User: The target is the bacterial lineage-specific thermal regulator protein: MAKSPAPALLQGTLDLLILHALQRGSLHGYAIAQTIHLLSDEVLRVEEGSLYPALYRLELDGAIAATWGLSENNRKAKYYELTRHGRRVLAAQHDTWTRLSMAVGRVLANQP

The starting antibody Fv is: VH: EVQLVQSGAEVKKPGSSVKVSCKASGYTFTGYYMHWVRQAPGQGLEWIGEINAKDGKTNYNQKFKDRATLTVDKSTSTAYMELSSLRSEDTAVYYCARERIEVGKIDGFDIWGQGTLVTVSS VL: DIQMTQSPSSVSASVGDRVTITCKASQGILKNLAWYQQKPGKSPKLLIYAAGNLYSGVPSRFSDSGSGTDFTLTISSLQPEDFATYFCQQTFMTPLTFGGGTKVEIK

Here is the predicted structure of the unmutated complex.
């Protein structure tokens, strides 16, 4: 199986994936990682060492907001939801990714 | 000159609909959200919703979700707000206001239309 | 929804006075707050955005402070053109919500 992208590239992509996962409502961190894993057809596996630093940065930037609630197991969990800023960042990053992926595809399809 | 020019005042009966236009000039229309805000006589400001002029995506205040419709026409740089099933409490001045889509810039409603008075009475 | 509580509802002041208006959010909004000025019969005008950023062309006598839940707008030396109603607005979460307004009147 191919490995995840390099840490720097994954981090840029990770923010986009986190924000995307939160579009339908609030989720705690494990659920965010699980959503990314399932939506990627089990290809992308986000580790805690990458996930929680990204969530912290996004919260400090004001892109997500956190509240405390109870998980399915009746344990305290930090739930995240998109802020208005977060929805704007998601739209911008999605657009950038779409342009980048199309441009890369063109390069790979053409002879040097 | 950047400006937003709204359609004229309207008098409506309860149960009818109103459609207010907001024509933009002097700037790149698709670089901005268009917001709609109303102000009942002697009252504060109430946000109705927003539309992204680039892709047409909307976000409504839940209070208005079933009655308000926001649209844009990119070819004329014009935004529209339609409010249906009008009641007397919908009597207000309706404003359009722009806000940049680009993150990290001005995040306020920097240009407002002149307002459109909608009066709902029998 | 985030409620914005603005106080006082009105203030009587003289030209040259320092005027302070407060705005409290029902939950933390970081610095996602804007201030508007509205004169009778006119549309609002942006004064300050993202708490602390003075909009272009707004006189320096206007300033604000705060983050989180408690915010203030200060007019350091009130001028005749400053008699108006002032609104705060949170820009953190939708629906976007405004304070109830503060009318600044001639004493």
């Amino acid at each position: 199986m191919a490995k995840s992208p390099a840490p720097a590239l994954l981090q840029g992509t990770l923010d986009l994936l986190i924000l995307h996962a939160l579009q339908r409502g609030s989720l705690h961190g494990y659920a965010i990682a699980q959503t990314i894993h399932l939506l990627s057809d089990e290809v992308l596996r986000v580790e805690e060492g990458s996930l929680y630093p990204a969530l912290y940065r996004l919260e400090l930037d004001g892109a997500i907001a956190a509240t405390w609630g109870l998980s399915e197991n009746n344990r305290k969990a930090k739930y995240y939801e998109l802020t208005r800023h977060g929805r704007r960042v998601l739209a911008a990053q999605h657009d950038t990714w779409t342009r980048l992926s199309m441009a890369v595809g063109r390069v790979l399809a053409n002879q040097p | 000159e950047v400006q937003l020019v709204q359609s004229g005042a309207e008098v409506k009966k309860p149960g009818s609909s109103v459609k207010v236009s907001c024509k933009a000039s002097g700037y790149t229309f698709t670089g901005y959200y268009m917001h709609w805000v109303r102000q009942a006589p002697g009252q504060g400001l109430e946000w109705i919703g927003e539309i992204n002029a680039k892709d047409g995506k909307t976000n409504y205040n839940q209070k208005f979700k079933d009655r308000a419709t926001l649209t844009v026409d990119k070819s004329t740089s014009t935004a529209y707000m339609e409010l249906s099933s009008l009641r007397s409490e919908d009597t207000a001045v309706y404003y359009c206001a722009r806000e940049r889509i680009e993150v990290g810039k001005i995040d306020g409603f920097d240009i407002w239309g002149q307002g459109t008075l909608v009066t709902v009475s029998s | 929804d985030i409620q914005m509580t603005q106080s006082p509802s009105s203030v009587s002041a003289s030209v040259g006075d320092r005027v302070t208006i407060t705005c409290k959010a029902s939950q933390g909004i970081l610095k996602n707050l804007a201030w508007y000025q509205q004169k009778p019969g006119k549309s609002p005008k942006l004064l300050i955005y993202a708490a602390g950023n003075l909009y272009s062309g707004v006189p320096s006598r206007f300033s604000d402070s705060g983050s989180g839940t408690d915010f203030t707008l200060t007019i350091s030396s009130l001028q005749p053109e400053d008699f108006a109603t002032y609104f705060c607005q949170q820009t953190f979460m939708t629906p976007l919500t405004f304070g109830g307004g503060t009318k600044v009147e001639i004493k």

Expert: All structures and outcomes here are computed from models of the complex, not measured.

User: Numbering each chain sequentially, with H: for heavy, L: for light and no prefix for the target, what do H:E102D, L:F92Y and L:M93R do together?

Expert: The H:E102 backbone hydrogen-bonds to R88. L:F92 rests on A65 and T83 and shares a backbone hydrogen bond with R84, while L:M93 lies against E81 and T83. Predicted affinity is far lower, so the starting design stays. The mutant cannot be placed reliably, and no single edit can be blamed.

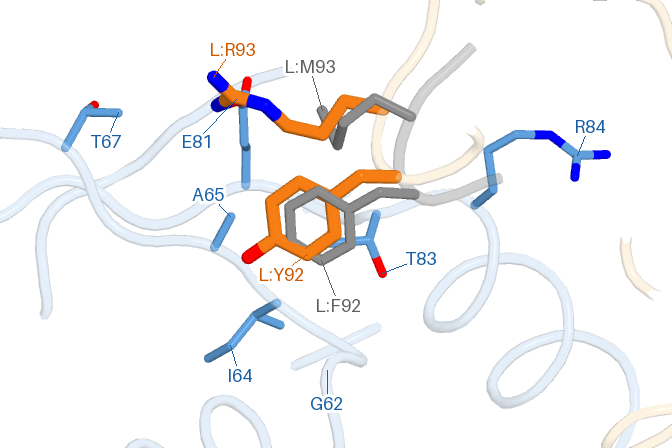
L:F92Y and L:M93R near A65, E81 and T83, with old side chains gray, new ones orange and target residues blue. The close-ups each come from a single predicted structure, whose polar contacts are dashed; a bond that most other predictions lack is treated as absent in the text.

User: What about L:L30M?

Expert: L:L30, in CDR-L1, only grazes E59, L60 and G62. Predicted affinity is higher, making this the best design so far. Methionine settles against G62, perhaps because its flexible chain reaches backbone that glycine leaves exposed.

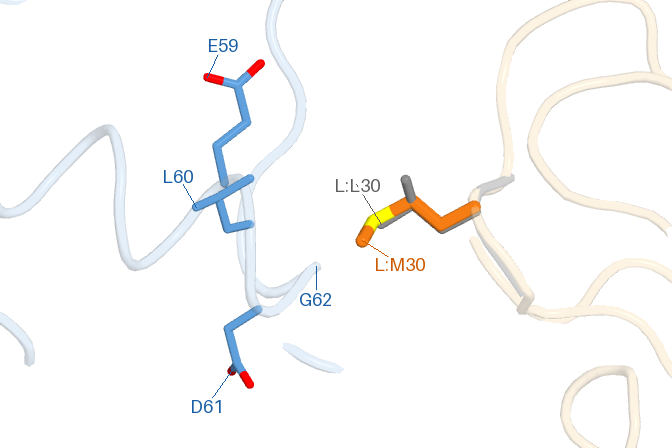
L:L30M beside E59, L60 and G62.

User: And H:V103Y, H:D107Q and L:M30I?

Expert: In CDR-H3, H:V103 leans on R88 and H:D107 forms a salt bridge with it; L:M30 touches G62. This mutant has much lower predicted affinity and is dropped. No dependable pose emerges. Removing the charge beside R88 may hurt, but so may either other edit.

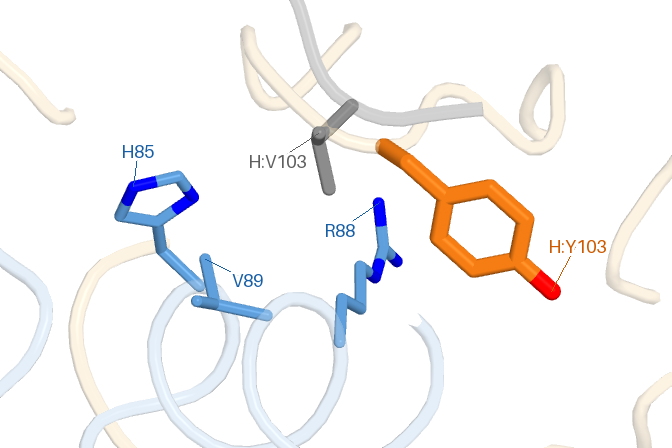
H:V103Y beside H85, R88 and V89.

User: What does H:V103W do alone?

Expert: It replaces the small valine lying against R88. Predicted affinity is far lower, so valine stays. Tryptophan contacts H85 and R88, but the H:E102 backbone loses its hydrogen bond to R88. The bulky ring may shift the loop along this target helix.

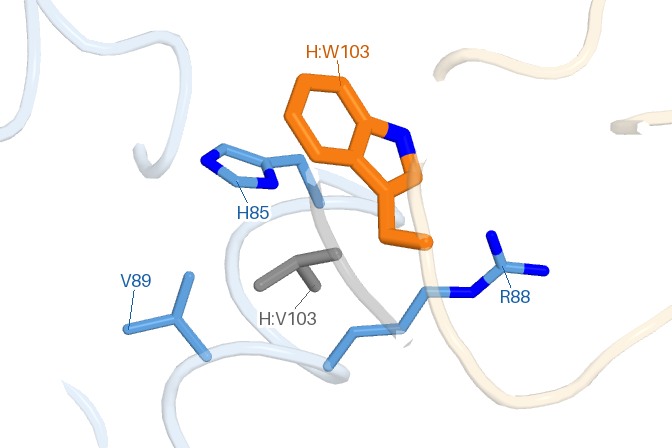
H:V103W beside H85, R88 and V89.

User: How about H:I106L, L:M93R and L:T94S?

Expert: H:I106 has no consistent target contact, L:M93 meets E81 and T83, and L:T94 brushes R84. Predicted affinity falls far below that of the best design so far, and none is kept. Without a trustworthy pose, contacts cannot explain why.

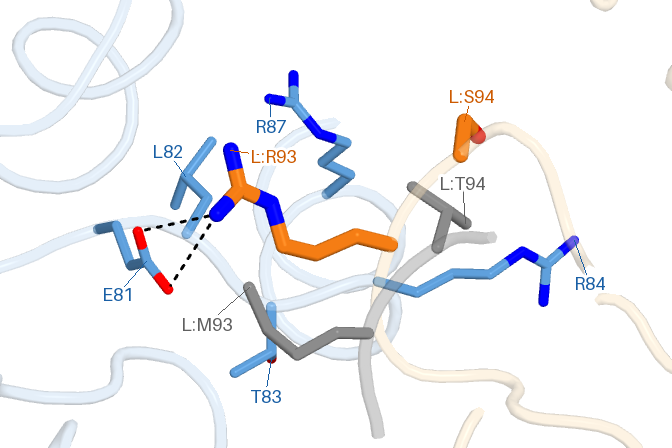
L:M93R and L:T94S near E81, T83 and R84.

User: What about L:F92Y by itself?

Expert: This CDR-L3 phenylalanine covers A65 and T83, with its backbone bonded to that of R84. Predicted affinity is about the same, and the edit is not adopted. Tyrosine preserves those contacts, suggesting that its hydroxyl adds little.

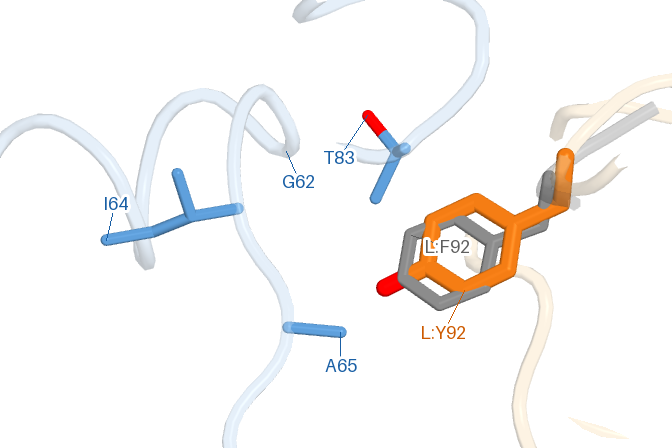
L:F92Y beside A65 and T83.

User: And L:M93R by itself?

Expert: The methionine lies across E81 and T83. Replacing it gives much lower predicted affinity, so it stays. The mutant has no reliable placement, but arginine may be a poor substitute for slim, nonpolar packing. This edit could account for both earlier combinations containing it, though it does not show that their other edits are harmless.

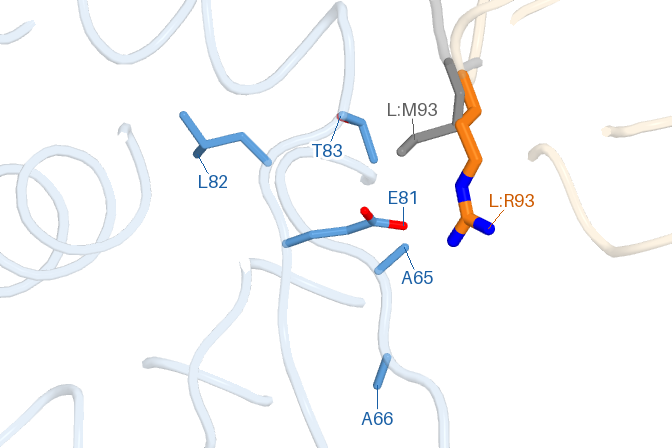
L:M93R near E81, L82 and T83.

User: What happens with L:T94Y?

Expert: L:T94, also in CDR-L3, scarcely reaches R84. The mutant shows higher predicted affinity and becomes the best design so far. Tyrosine lies against R84 and R87, although the H:E102 backbone bond to R88 disappears. Aromatic rings pair well with arginine's flat, charged end, which may explain the gain.

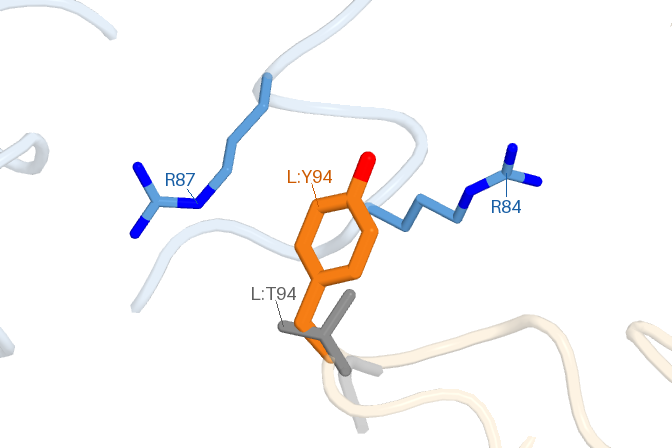
L:T94Y beside R84 and R87.

User: And L:M93Y?

Expert: L:M93 now touches E81, L82 and T83. Predicted affinity is lower, so methionine is retained. Tyrosine contacts A65 and E81 but leaves L82 and T83, while L:F92 picks up G62. A rigid ring probably follows this surface less well than methionine does.

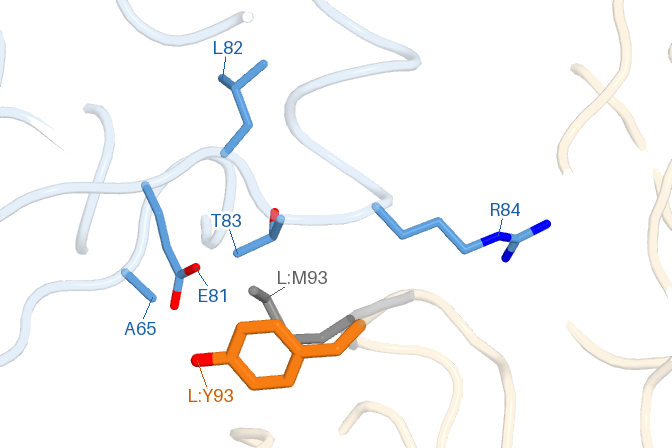
L:M93Y near A65, E81, L82 and T83.

User: What do H:E99L, L:T91I and L:Y94E do?

Expert: All sit around R84: H:E99 forms a salt bridge with it, L:T91 skims it, and L:Y94 rests against it and R87. Predicted affinity is far lower, and the edits are discarded. The pose is uncertain. Losing both the salt bridge and the ring is a plausible cause, but their effects are not separated.

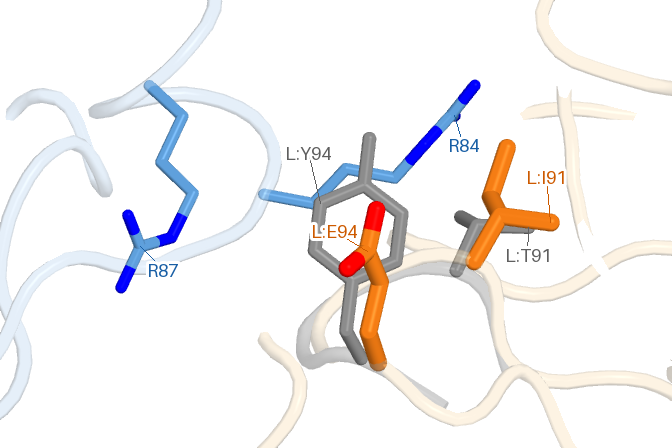
L:Y94E and L:T91I near R84 and R87, with the mutant laid onto the earlier design's pose.

User: How does L:F92Q fare?

Expert: The old ring sits on A65 and T83, alongside the backbone bond to R84. Glutamine gives lower predicted affinity and is not kept. It preserves that bond and the T83 contact but loses A65, while H:E99 gains a salt bridge to R88. Since tyrosine is tolerated here, an aromatic ring over A65 seems to matter.

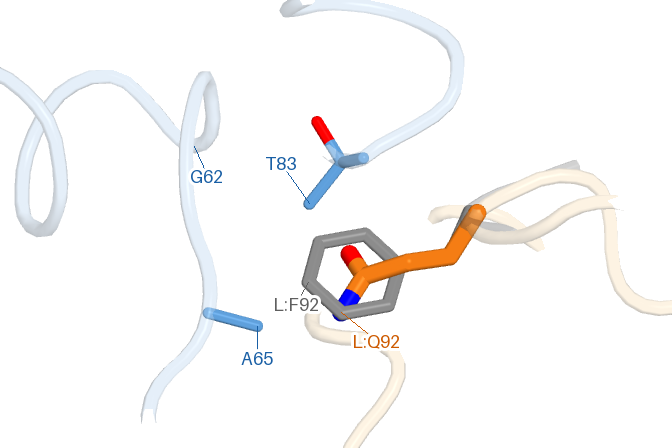
L:F92Q beside G62, A65 and T83.

User: What about H:H35Y?

Expert: H:H35, in CDR-H1, makes only glancing contact with R84. Predicted affinity is essentially unchanged, so histidine stays. Tyrosine hydrogen-bonds to R84 and R88, H:E99 gains a salt bridge to R88, and the L:T91 backbone bonds to R84. However, the salt bridges from H:E50 to R84 and H:D107 to R88 disappear, so gains and losses may cancel.

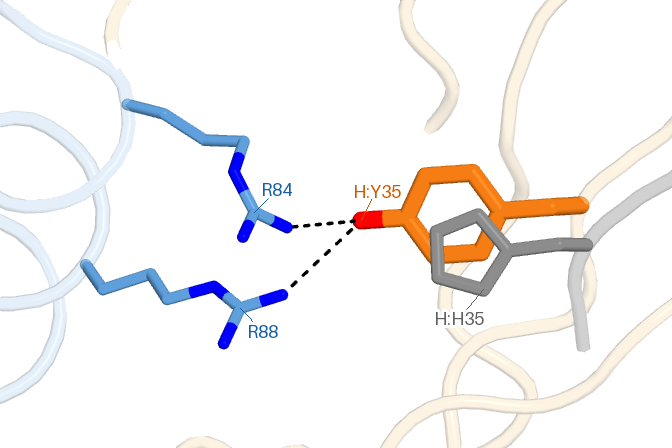
H:H35Y with R84 and R88.

User: And H:V103K?

Expert: The valine rests against R88. Predicted affinity stays about level, and the best design so far stands. Lysine touches and hydrogen-bonds to H85, possibly offsetting the loss of the H:D107 salt bridge to R88. Its flexibility may explain why it is tolerated where tryptophan is not.

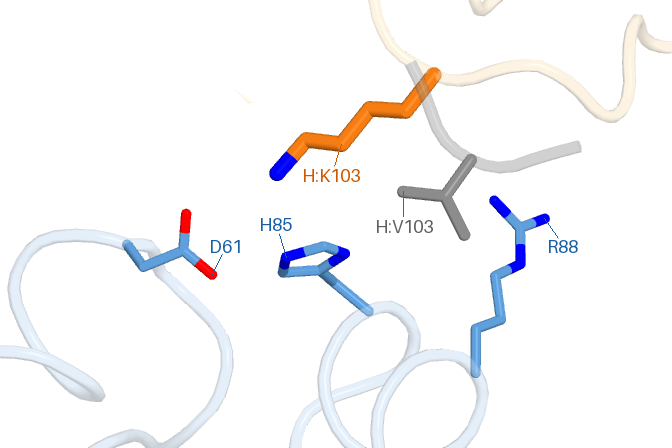
H:V103K near D61, H85 and R88.

User: What about H:R100W, L:F92Y and L:P95T together?

Expert: H:R100, in CDR-H3, only brushes R88 at this stage. L:F92 contacts A65, T83 and the R84 backbone, and L:P95 has no lasting target contact. Predicted affinity is higher, and all three edits carry forward. H:W100 hydrogen-bonds to R88 through its backbone, L:Y92 keeps the old contacts, and L:T95 still makes no consistent contact. L:F92Y alone is neutral in an earlier design, so the other edits may help by adjusting loop shape, but none can be credited individually.

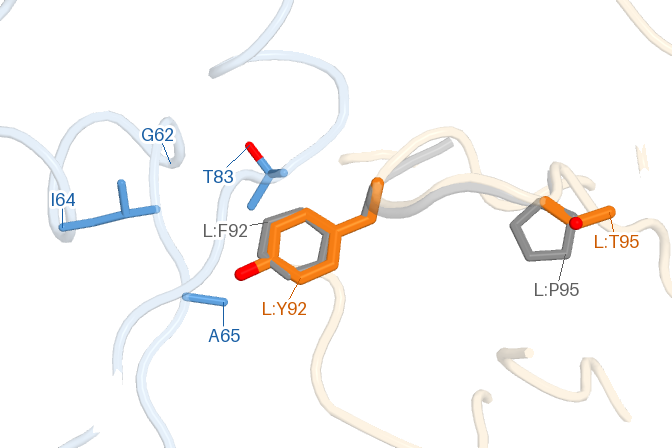
L:F92Y and L:P95T, shown with G62, A65 and T83.

User: What does L:M93R do in this background?

Expert: L:M93 still lies against E81 and T83. Predicted affinity is again far lower, and methionine stays. Arginine now contacts E81 and forms a salt bridge with it, but loses T83. The charge pair apparently cannot repay the lost packing and the cost of stripping water from arginine.

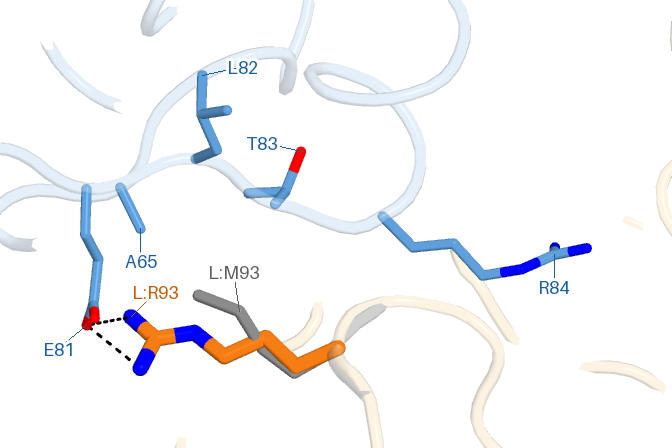
L:M93R near E81, T83 and R84.

User: Which design is best overall?

Expert: It carries H:R100W, L:L30M, L:F92Y, L:T94Y and L:P95T: VH: EVQLVQSGAEVKKPGSSVKVSCKASGYTFTGYYMHWVRQAPGQGLEWIGEINAKDGKTNYNQKFKDRATLTVDKSTSTAYMELSSLRSEDTAVYYCAREWIEVGKIDGFDIWGQGTLVTVSS VL: DIQMTQSPSSVSASVGDRVTITCKASQGIMKNLAWYQQKPGKSPKLLIYAAGNLYSGVPSRFSDSGSGTDFTLTISSLQPEDFATYFCQQTYMYTLTFGGGTKVEIK

Its predicted affinity is far higher than the starting design's, and its interface is modelled with confidence.

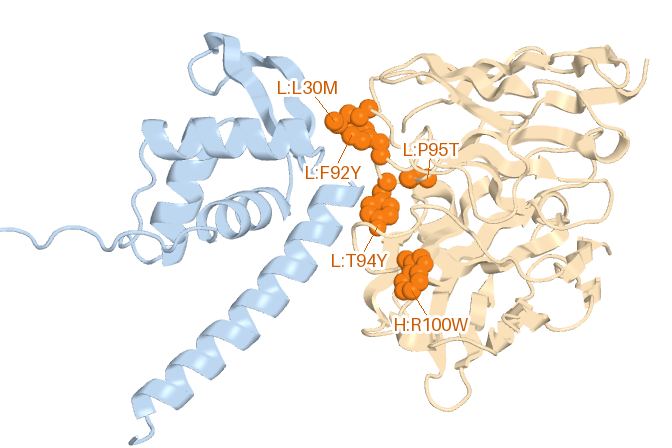
The whole final complex, with the target pale blue, the binder pale orange and side chains that differ from the start as orange spheres.

User: What does this target want from a binder?

Expert: The predictions favor an interface built around R84 and R88. R84 takes salt bridges from the acidic H:E50 and H:E99, nonpolar contact from L:L96, and a hydrogen bond from L:Y94, which also lies against it and R87. R88 pairs with the acidic H:D107, touches H:V103, and bonds to the backbones of H:W100 and H:I101.

Nearby, they favor flexible, nonpolar side chains at L:M30 against G62 and L:M93 across E81 and T83, plus an aromatic ring, L:F92 or L:Y92, over A65 and T83. They disfavor arginine or tyrosine in place of L:M93, glutamine in place of L:F92, and tryptophan in place of H:V103. Removing the acids facing R84 and R88 also looks risky, though that evidence comes only from combined edits.